Nanobody changes at the surface of Asl7051

The nanobody covers a patch of strands and loops on Asl7051, a protein from Nostocaceae. Hydrophobic and aromatic side chains make up much of this surface, alongside polar groups and a positively charged arginine.

Target sequence, possibly one domain of the protein: MTFQQLSTGDYFRIPGISSGYVYRKSSDSHCSLNGTLQPIRAYTPVKRLTASEIREYFAVQQLELRKLKKAV

Starting nanobody: QVQLVESVGGLVQPGDSLRLSCAASGPNSNLYMMAWFRQVPGKEREFVSHIRRNGLIIYADSVEGRFTISRDSAKRTVYLQMNTLAPEDTAAYYCAASTEDIFIFDFTEDDLSWGQGTLVTVSS

Modelled complex:
């Protein structure tokens, strides 16, 4: 699917690139990664995250936070 | 127009490390991003890593955990530290830079300035 087919607020990845980088659609022309807005073209190939993939992403983030707390 | 000069690559053995550098020159010193790509002969150029002006870093899955991108903003130089090299890392490595904000995974070739490329060979 393409970027323009996403709804604002949808999470997505770029196919065939780092699976650890999850973008969010901010507008028809921009997406965000870790709070950094970036321009993006309407026909850019994307893969929308499913509900389970979103849960897995947030679960990984919580594990990383627990590791940082344990090391302090 | 920004000009990019990559360091000399090399011939190394599996498990070795190598560090590449890329120095930017030209009238515009305010780079939005610098990046590394690589190309195996007969294949398309693939993304390796980039670093944005604000410090955001992205790695391709194939290199994450083994390669580290960094920069010296005072010298307008980006580095690629390549550890645990394997034969599949054999490629021509290209430095790229932009003075404007772009999407690194879907851009027009003219959106980036490109270095000449440097060959890294990891013997099997």
């Amino acid at each position: 699917m393409t970027f323009q087919q996403l709804s604002t607020g949808d999470y997505f990845r770029i196919p065939g690139i780092s699976s650890g980088y999850v973008y969010r659609k901010s507008s028809d022309s921009h997406c965000s990664l870790n709070g950094t807005l970036q321009p993006i073209r309407a026909y850019t190939p994307v893969k929308r995250l499913t509900a389970s993939e979103i849960r897995e992403y947030f679960a990984v983030q919580q594990l990383e936070l627990r590791k940082l707390k344990k090391a302090v | 127009q920004v000009q990019l000069v990559e360091s000399v690559g090399g011939l190394v053995q599996p498990g070795d490390s190598l560090r590449l550098s890329c120095a930017a020159s030209g009238p515009n010193s305010n780079l939005y991003m610098m990046a590394w790509f690589r190309q195996v002969p007969g294949k398309e150029r693939e993304f390796v890593s980039h670093i944005r002006r604000n410090g955001l870093i992205i790695y391709a899955d194939s290199v994450e955990g083994r390669f580290t991108i960094s920069r010296d903003s005072a010298k307008r130089t980006v580095y690629l530290q390549m550890n645990t090299l394997a034969p599949e890392d054999t490629a021509a490595y290209y430095c790229a830079a932009s003075t404007e904000d772009i999407f690194i995974f879907d851009f027009t070739e003219d959106d980036l300035s490109w270095g000449q490329g440097t060959l890294v060979t990891v013997s099997s």

All structures and outcomes here come from computer prediction, and none is measured. Residues are numbered sequentially along each chain, without an antibody numbering scheme. Every round changes the template, meaning the best design so far.

1. What does I58G do in the nanobody's CDR2? It is predicted to be very harmful. I58 packs against the target's Y21 and L33, and glycine has no side chain to offer them. The variant has no reliable pose, so lost packing is only a possible cause.

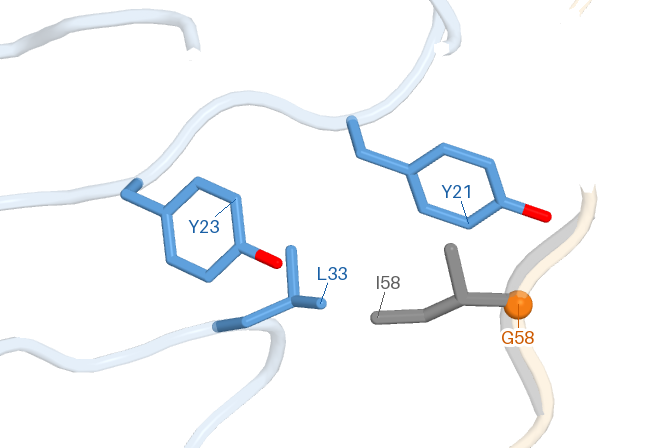
I58G, laid onto the earlier design's pose, near target Y21, Y23 and L33, with the old side chain gray, the new one orange and target residues blue. In every panel, a dashed line is a polar contact in that particular model; the discussion ignores those that don't recur across predictions.

2. How does D101Q in CDR3 fare? It ranks far worse. D101 rests against target P39. Glutamine is longer and uncharged, but the model cannot place the variant with confidence, leaving it unclear which difference matters.

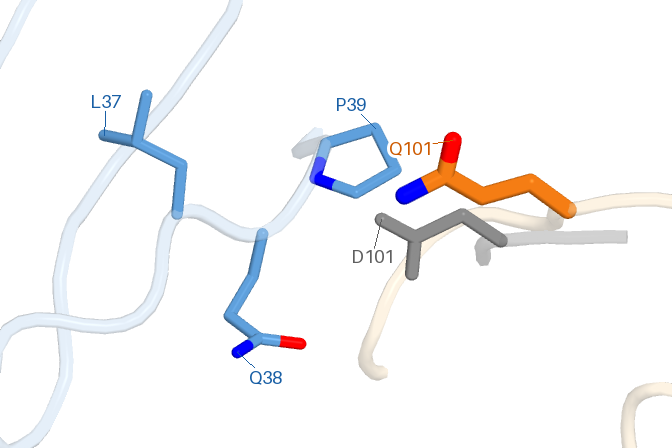
D101Q near target L37, Q38 and P39.

3. What follows from combining I57M, F105L and D106E? Binding is predicted to be severely impaired, and no dependable pose emerges. I57 only grazes target Y21, whereas F105 packs on I14, I17 and Y23, and D106 forms a salt bridge with R41 and a hydrogen bond to T44. Losing a ring or lengthening the acid could disturb these contacts.

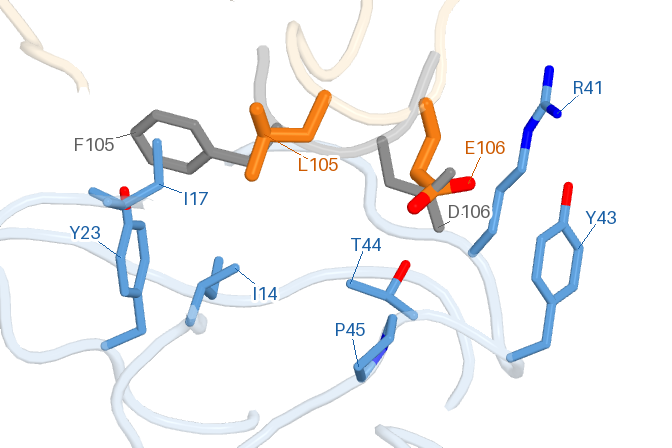
D106E and F105L near target I14, I17, Y23, R41 and T44.

4. What about R52N, L56H and D101L? The variant is much less likely to bind, by the model. R52 lies against target T36 and Q38, L56 against L33 and T36, and D101 against P39. The changes shorten one side chain, add polarity to another and strip the charge from the third, but without a reliable pose the blame cannot be divided.

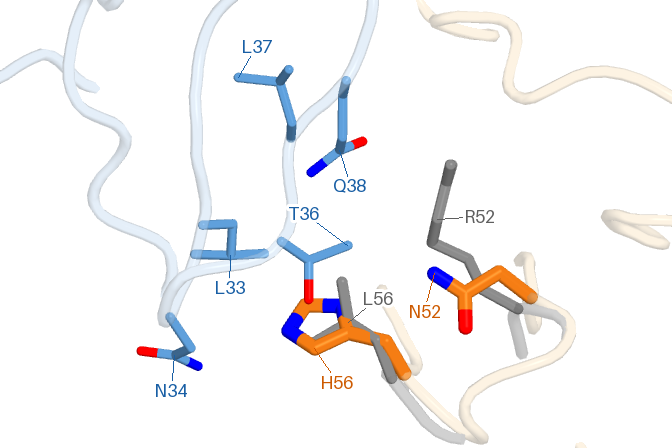
L56H and R52N near target L33, T36 and Q38.

5. How does F107Y in CDR3 compare? It outperforms the template in silico and takes its place. F107 only brushes target R41, and tyrosine makes no consistent contact, so the benefit is probably indirect. Binder F103 gains packing on Q38, while D106 now packs on R41 and hydrogen-bonds to its backbone. Binder R52 loses T36, and T108 loses its hydrogen bond to R41.

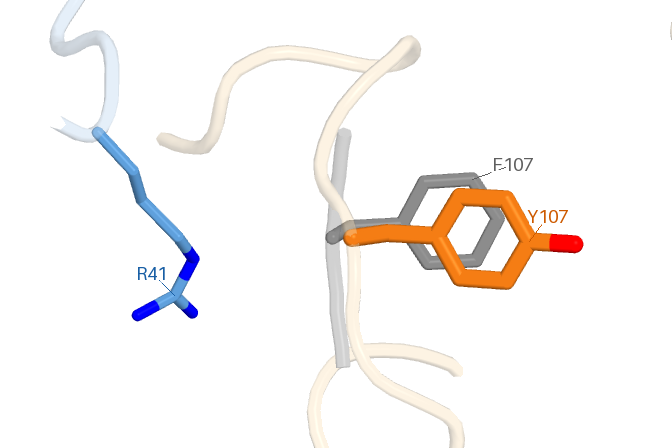
F107Y near target R41.

6. What happens with D101Q, F105Y and Y107S? The combination ranks far worse. Q101 keeps target P39 and hydrogen-bonds to the backbone of L37. Y105 keeps I14 and I17 and adds packing and a hydrogen bond with Y23, while S107 stays without a steady partner. CDR2 gains hydrogen bonds to Q38, Y21 and S18, but R52 stops packing on Q38, and N54 and L56 let go of T36. These mixed shifts do not clearly explain the drop.

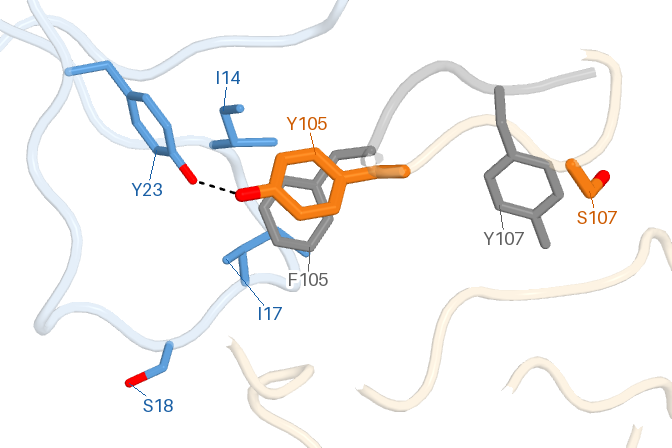
F105Y and Y107S with target I14, I17, S18 and Y23.

7. What is the effect of I57Y, I58T and D111Y? Together they are predicted to be very harmful, and the pose becomes uncertain. Position 57 gains bulk near target Y21, and position 58 becomes smaller and more polar beside Y21 and L33. In the template, D111 of CDR3 forms a salt bridge with R41, which neutral tyrosine cannot replace. Any of these could contribute.

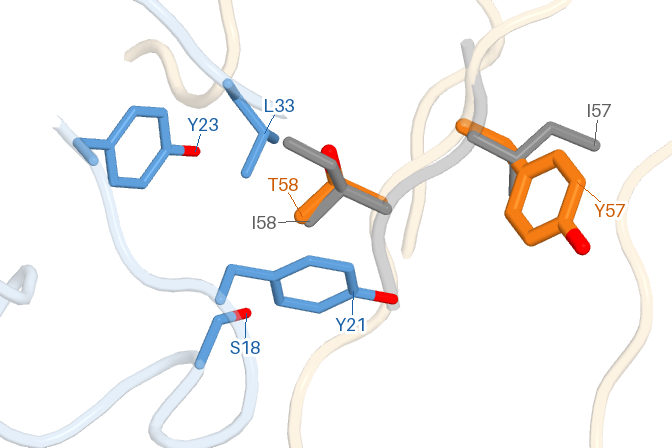
I58T and I57Y, laid onto the earlier design's pose, near target Y21 and L33.

8. How does D101Q fare alone, now that Y107 is present? It again underperforms badly in silico, with no trustworthy pose. Aspartate appears to suit the spot beside target P39 better, although that packing contact does not reveal why.

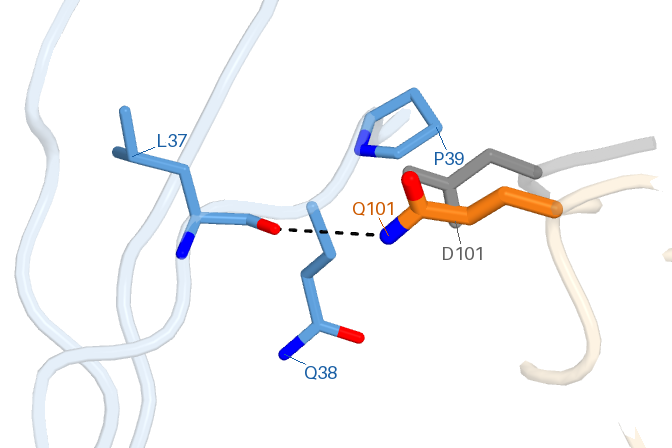
D101Q beside target L37, Q38 and P39.

9. What does Y59L do in CDR2? It is predicted to be harmless, ranking about level, and the template stays. Y59 uses its backbone to hydrogen-bond to target S18 and Y21, and leucine keeps the bond to Y21. Reliance on the backbone may explain why the ring is dispensable.

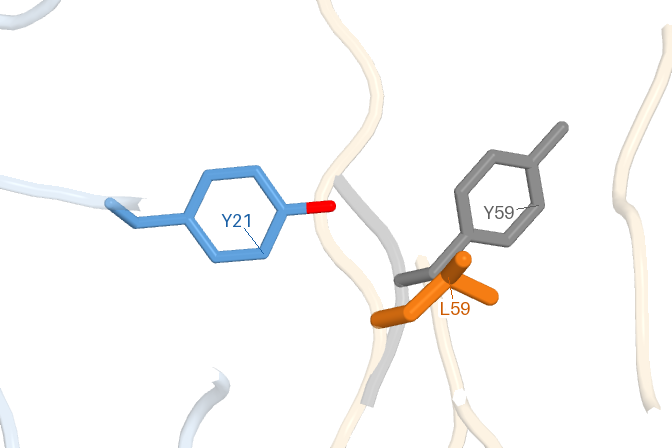
Y59L near target Y21.

10. What comes of L56M, I102T and D106S? They are predicted to impair binding greatly, leaving no convincing pose. L56 packs on target L33 and T36, and I102 only skims P39. Serine cannot reproduce the salt bridge from D106 to R41, making it a plausible but unisolated cause.

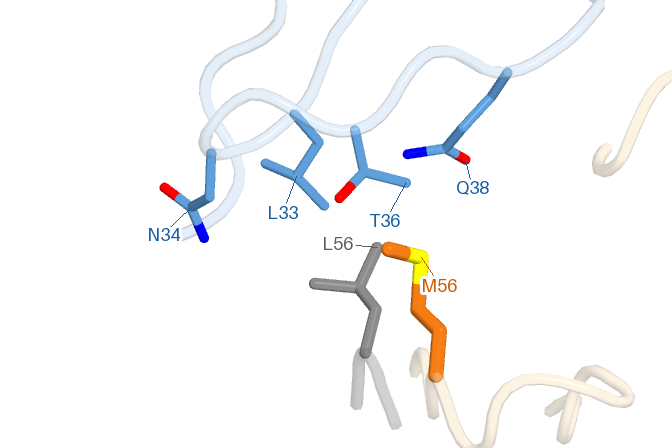
L56M near target L33, T36 and Q38.

11. How does I58G fare on the Y107 template? It ranks worse, though less drastically than in round 1. Glycine loses target L33 and only grazes Y21. Binder Y59 gains a backbone-to-backbone hydrogen bond with S18, and framework residue D61 gains one with G16, where it also packs. Here these gains apparently fail to repay the lost packing.

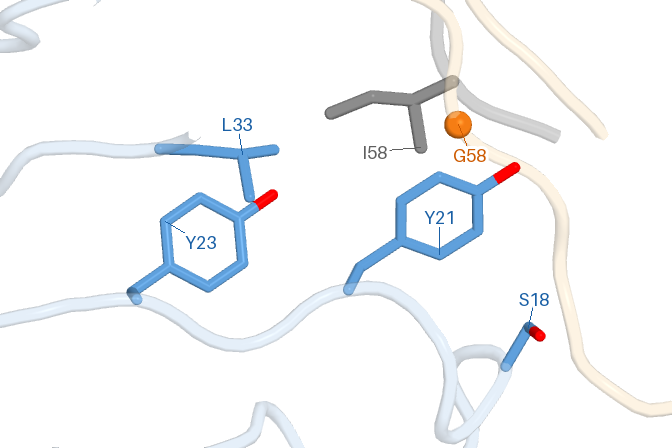
I58G near target S18, Y21, Y23 and L33.

12. What about I57T, I102V and D111E? By the model, this variant is far less likely to bind and has no settled pose. I57 and I102 make only glancing contact with target Y21 and P39, respectively. Glutamate keeps the charge that pairs D111 with R41 but extends its reach. Even mild substitutions can be costly together.

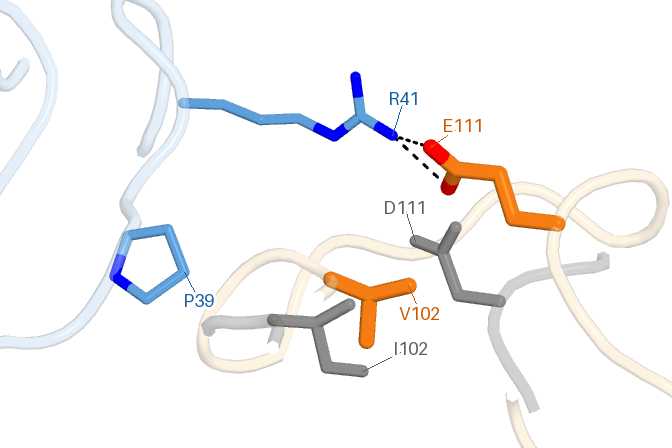
D111E and I102V near target P39 and R41.

13. What does I57M do alone? It ranks far worse and yields no reliable pose. The slight contact of I57 with target Y21 does not explain this. Its branched side chain may instead help shape CDR2.

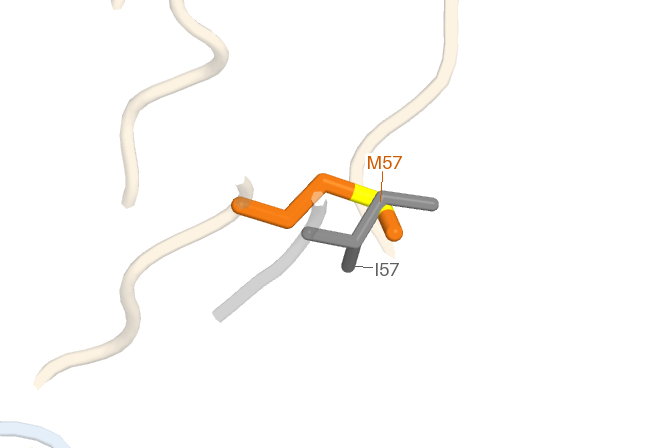
I57M, with no target residue close enough to be drawn.

14. How do R52Q, I57V and I58F perform? They underperform by a wide margin in silico, with the pose unresolved. Glutamine shortens the side chain lying on target Q38, valine trims position 57, and phenylalanine brings a larger ring to Y21 and L33. Crowding is possible, but no single change can be blamed.

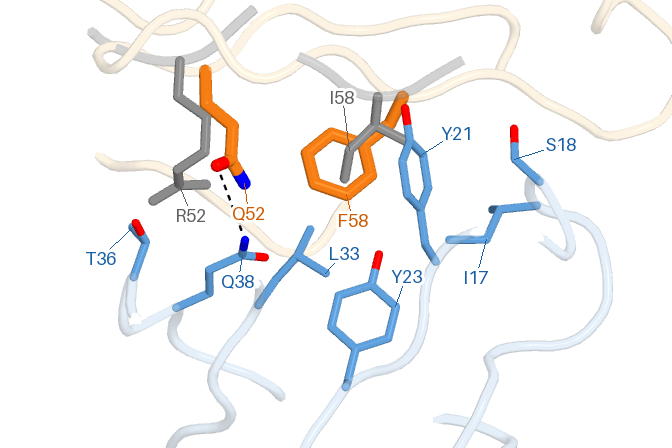
I58F and R52Q near target Y21, L33, T36 and Q38.

15. What is the effect of F105Y by itself? It is predicted to be very harmful. The ring still packs on target I14 and I17, and the residue gains a hydrogen bond to S18, but neighbouring binder D106 loses its salt bridge with R41. In this setting, accommodating the hydroxyl may pull CDR3 out of position.

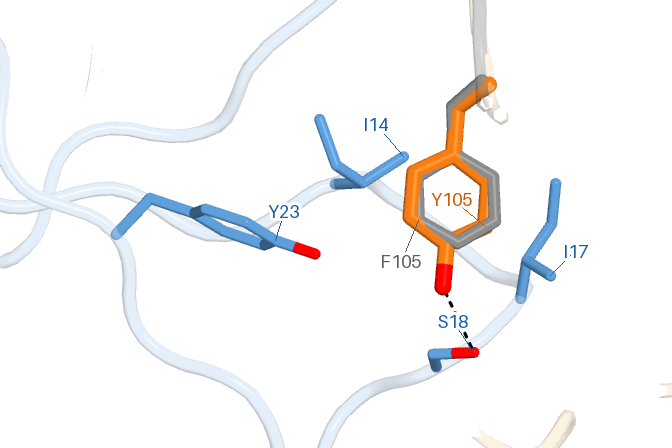
F105Y near target I14, I17, S18 and Y23.

16. What happens with L56F? Predicted binding is sharply impaired, and the model finds no dependable placement. Leucine fits against target L33 and T36. Phenylalanine is also hydrophobic, so its larger, flatter shape is the likelier problem.

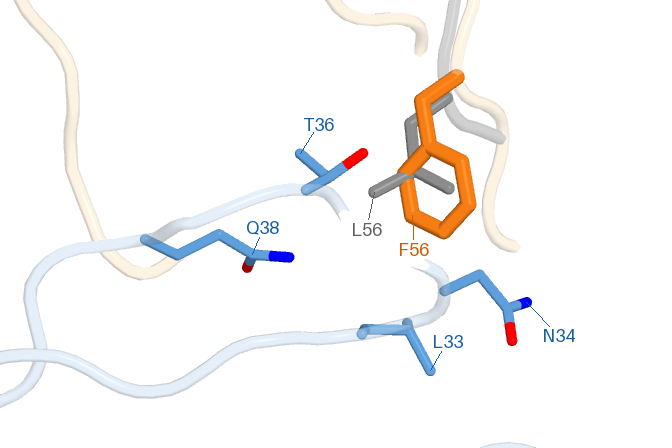
L56F near target L33, T36 and Q38.

17. How do F103T, F105W and D106Q fare in CDR3? They rank far worse, without a credible pose. F103 nestles among target I14, Y23, C31, Q38, I40 and T44, a space threonine is unlikely to fill. Tryptophan adds bulk at I14 and I17, and glutamine removes a charge facing R41. Their separate effects are unknown.

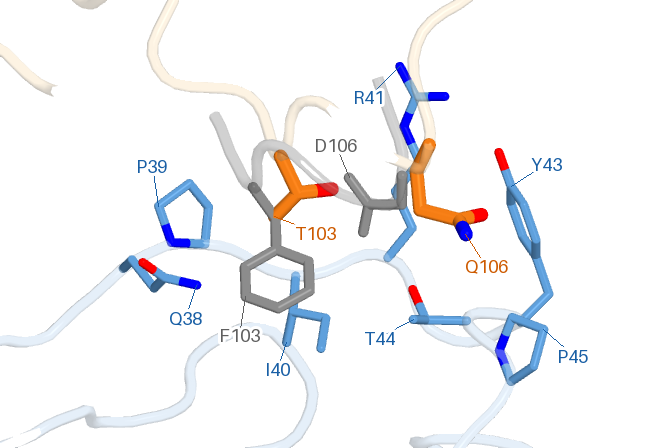
F103T and D106Q near target Q38, I40, R41 and T44.

18. What follows from R52F, I58V and D106Y? The set is predicted to be very harmful, and its pose is uncertain. Rings replace the arginine on target Q38 and the aspartate at R41 and T44, while valine shortens the reach toward Y21 and L33. The forfeited salt bridge is one possible cause.

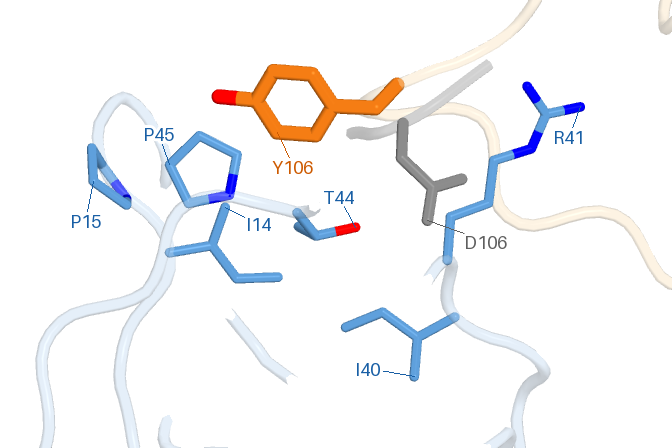
D106Y near target I40, R41 and T44.

19. What do I58G, Y59L and F105Y do together? They are predicted to improve binding greatly, and the variant becomes the template. G58 only brushes target Y21, L59 bonds backbone to backbone with S18, and Y105 packs on I14, I17 and Y23. Binder D61 leaves S18 and S19 for packing and a backbone hydrogen bond at G16, while framework E64 settles against S18. Unlike in round 15, D106 keeps its salt bridge. None of these changes helps alone, so the gain seems cooperative, perhaps because a smaller CDR2 surface lets the nanobody reseat around the tyrosine.

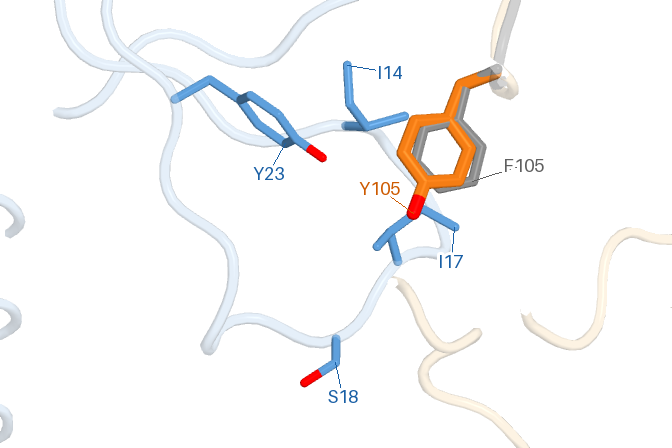
F105Y with target I14, I17, S18 and Y23.

The best design comes from round 19 and carries I58G, Y59L, F105Y and F107Y. It ranks far better than the start, with a confidently predicted interface.

Final nanobody: QVQLVESVGGLVQPGDSLRLSCAASGPNSNLYMMAWFRQVPGKEREFVSHIRRNGLIGLADSVEGRFTISRDSAKRTVYLQMNTLAPEDTAAYYCAASTEDIFIYDYTEDDLSWGQGTLVTVSS

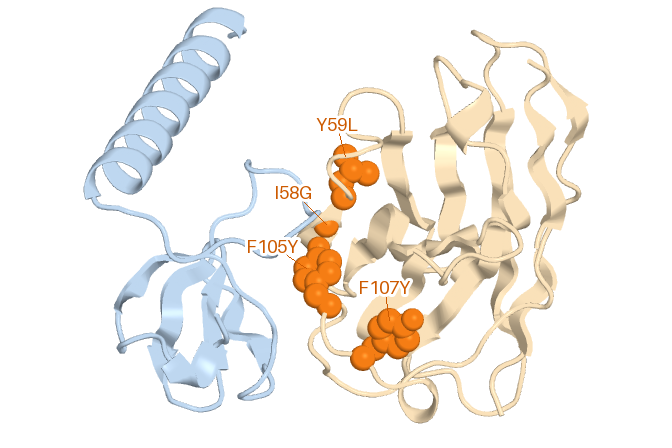
The final complex, with the target pale blue, the binder pale orange and side chains that differ from the start as orange spheres.

Against this target, the predictions favor aromatic rings at binder positions 103 and 105, covering the hydrophobic patch around target I14, I17 and Y23. They favor short acids at 106 and 111 facing R41, with D106 also bonding to T44, although neither acid is changed in isolation. Tyrosine is preferred at 107, apparently indirectly. The best design also keeps binder F47 on I17, R52 on Q38, N54 bonded to T36, L56 on L33 and T36, and D101 on P39. The target's loop at G16 and S18 is met by the backbones of L59 and D61 and by E64.

The predictions argue against L56F, I57M and D101Q, and against I58G or F105Y alone. Glycine at 58 and tyrosine at 105 are favored only as a set with leucine at 59.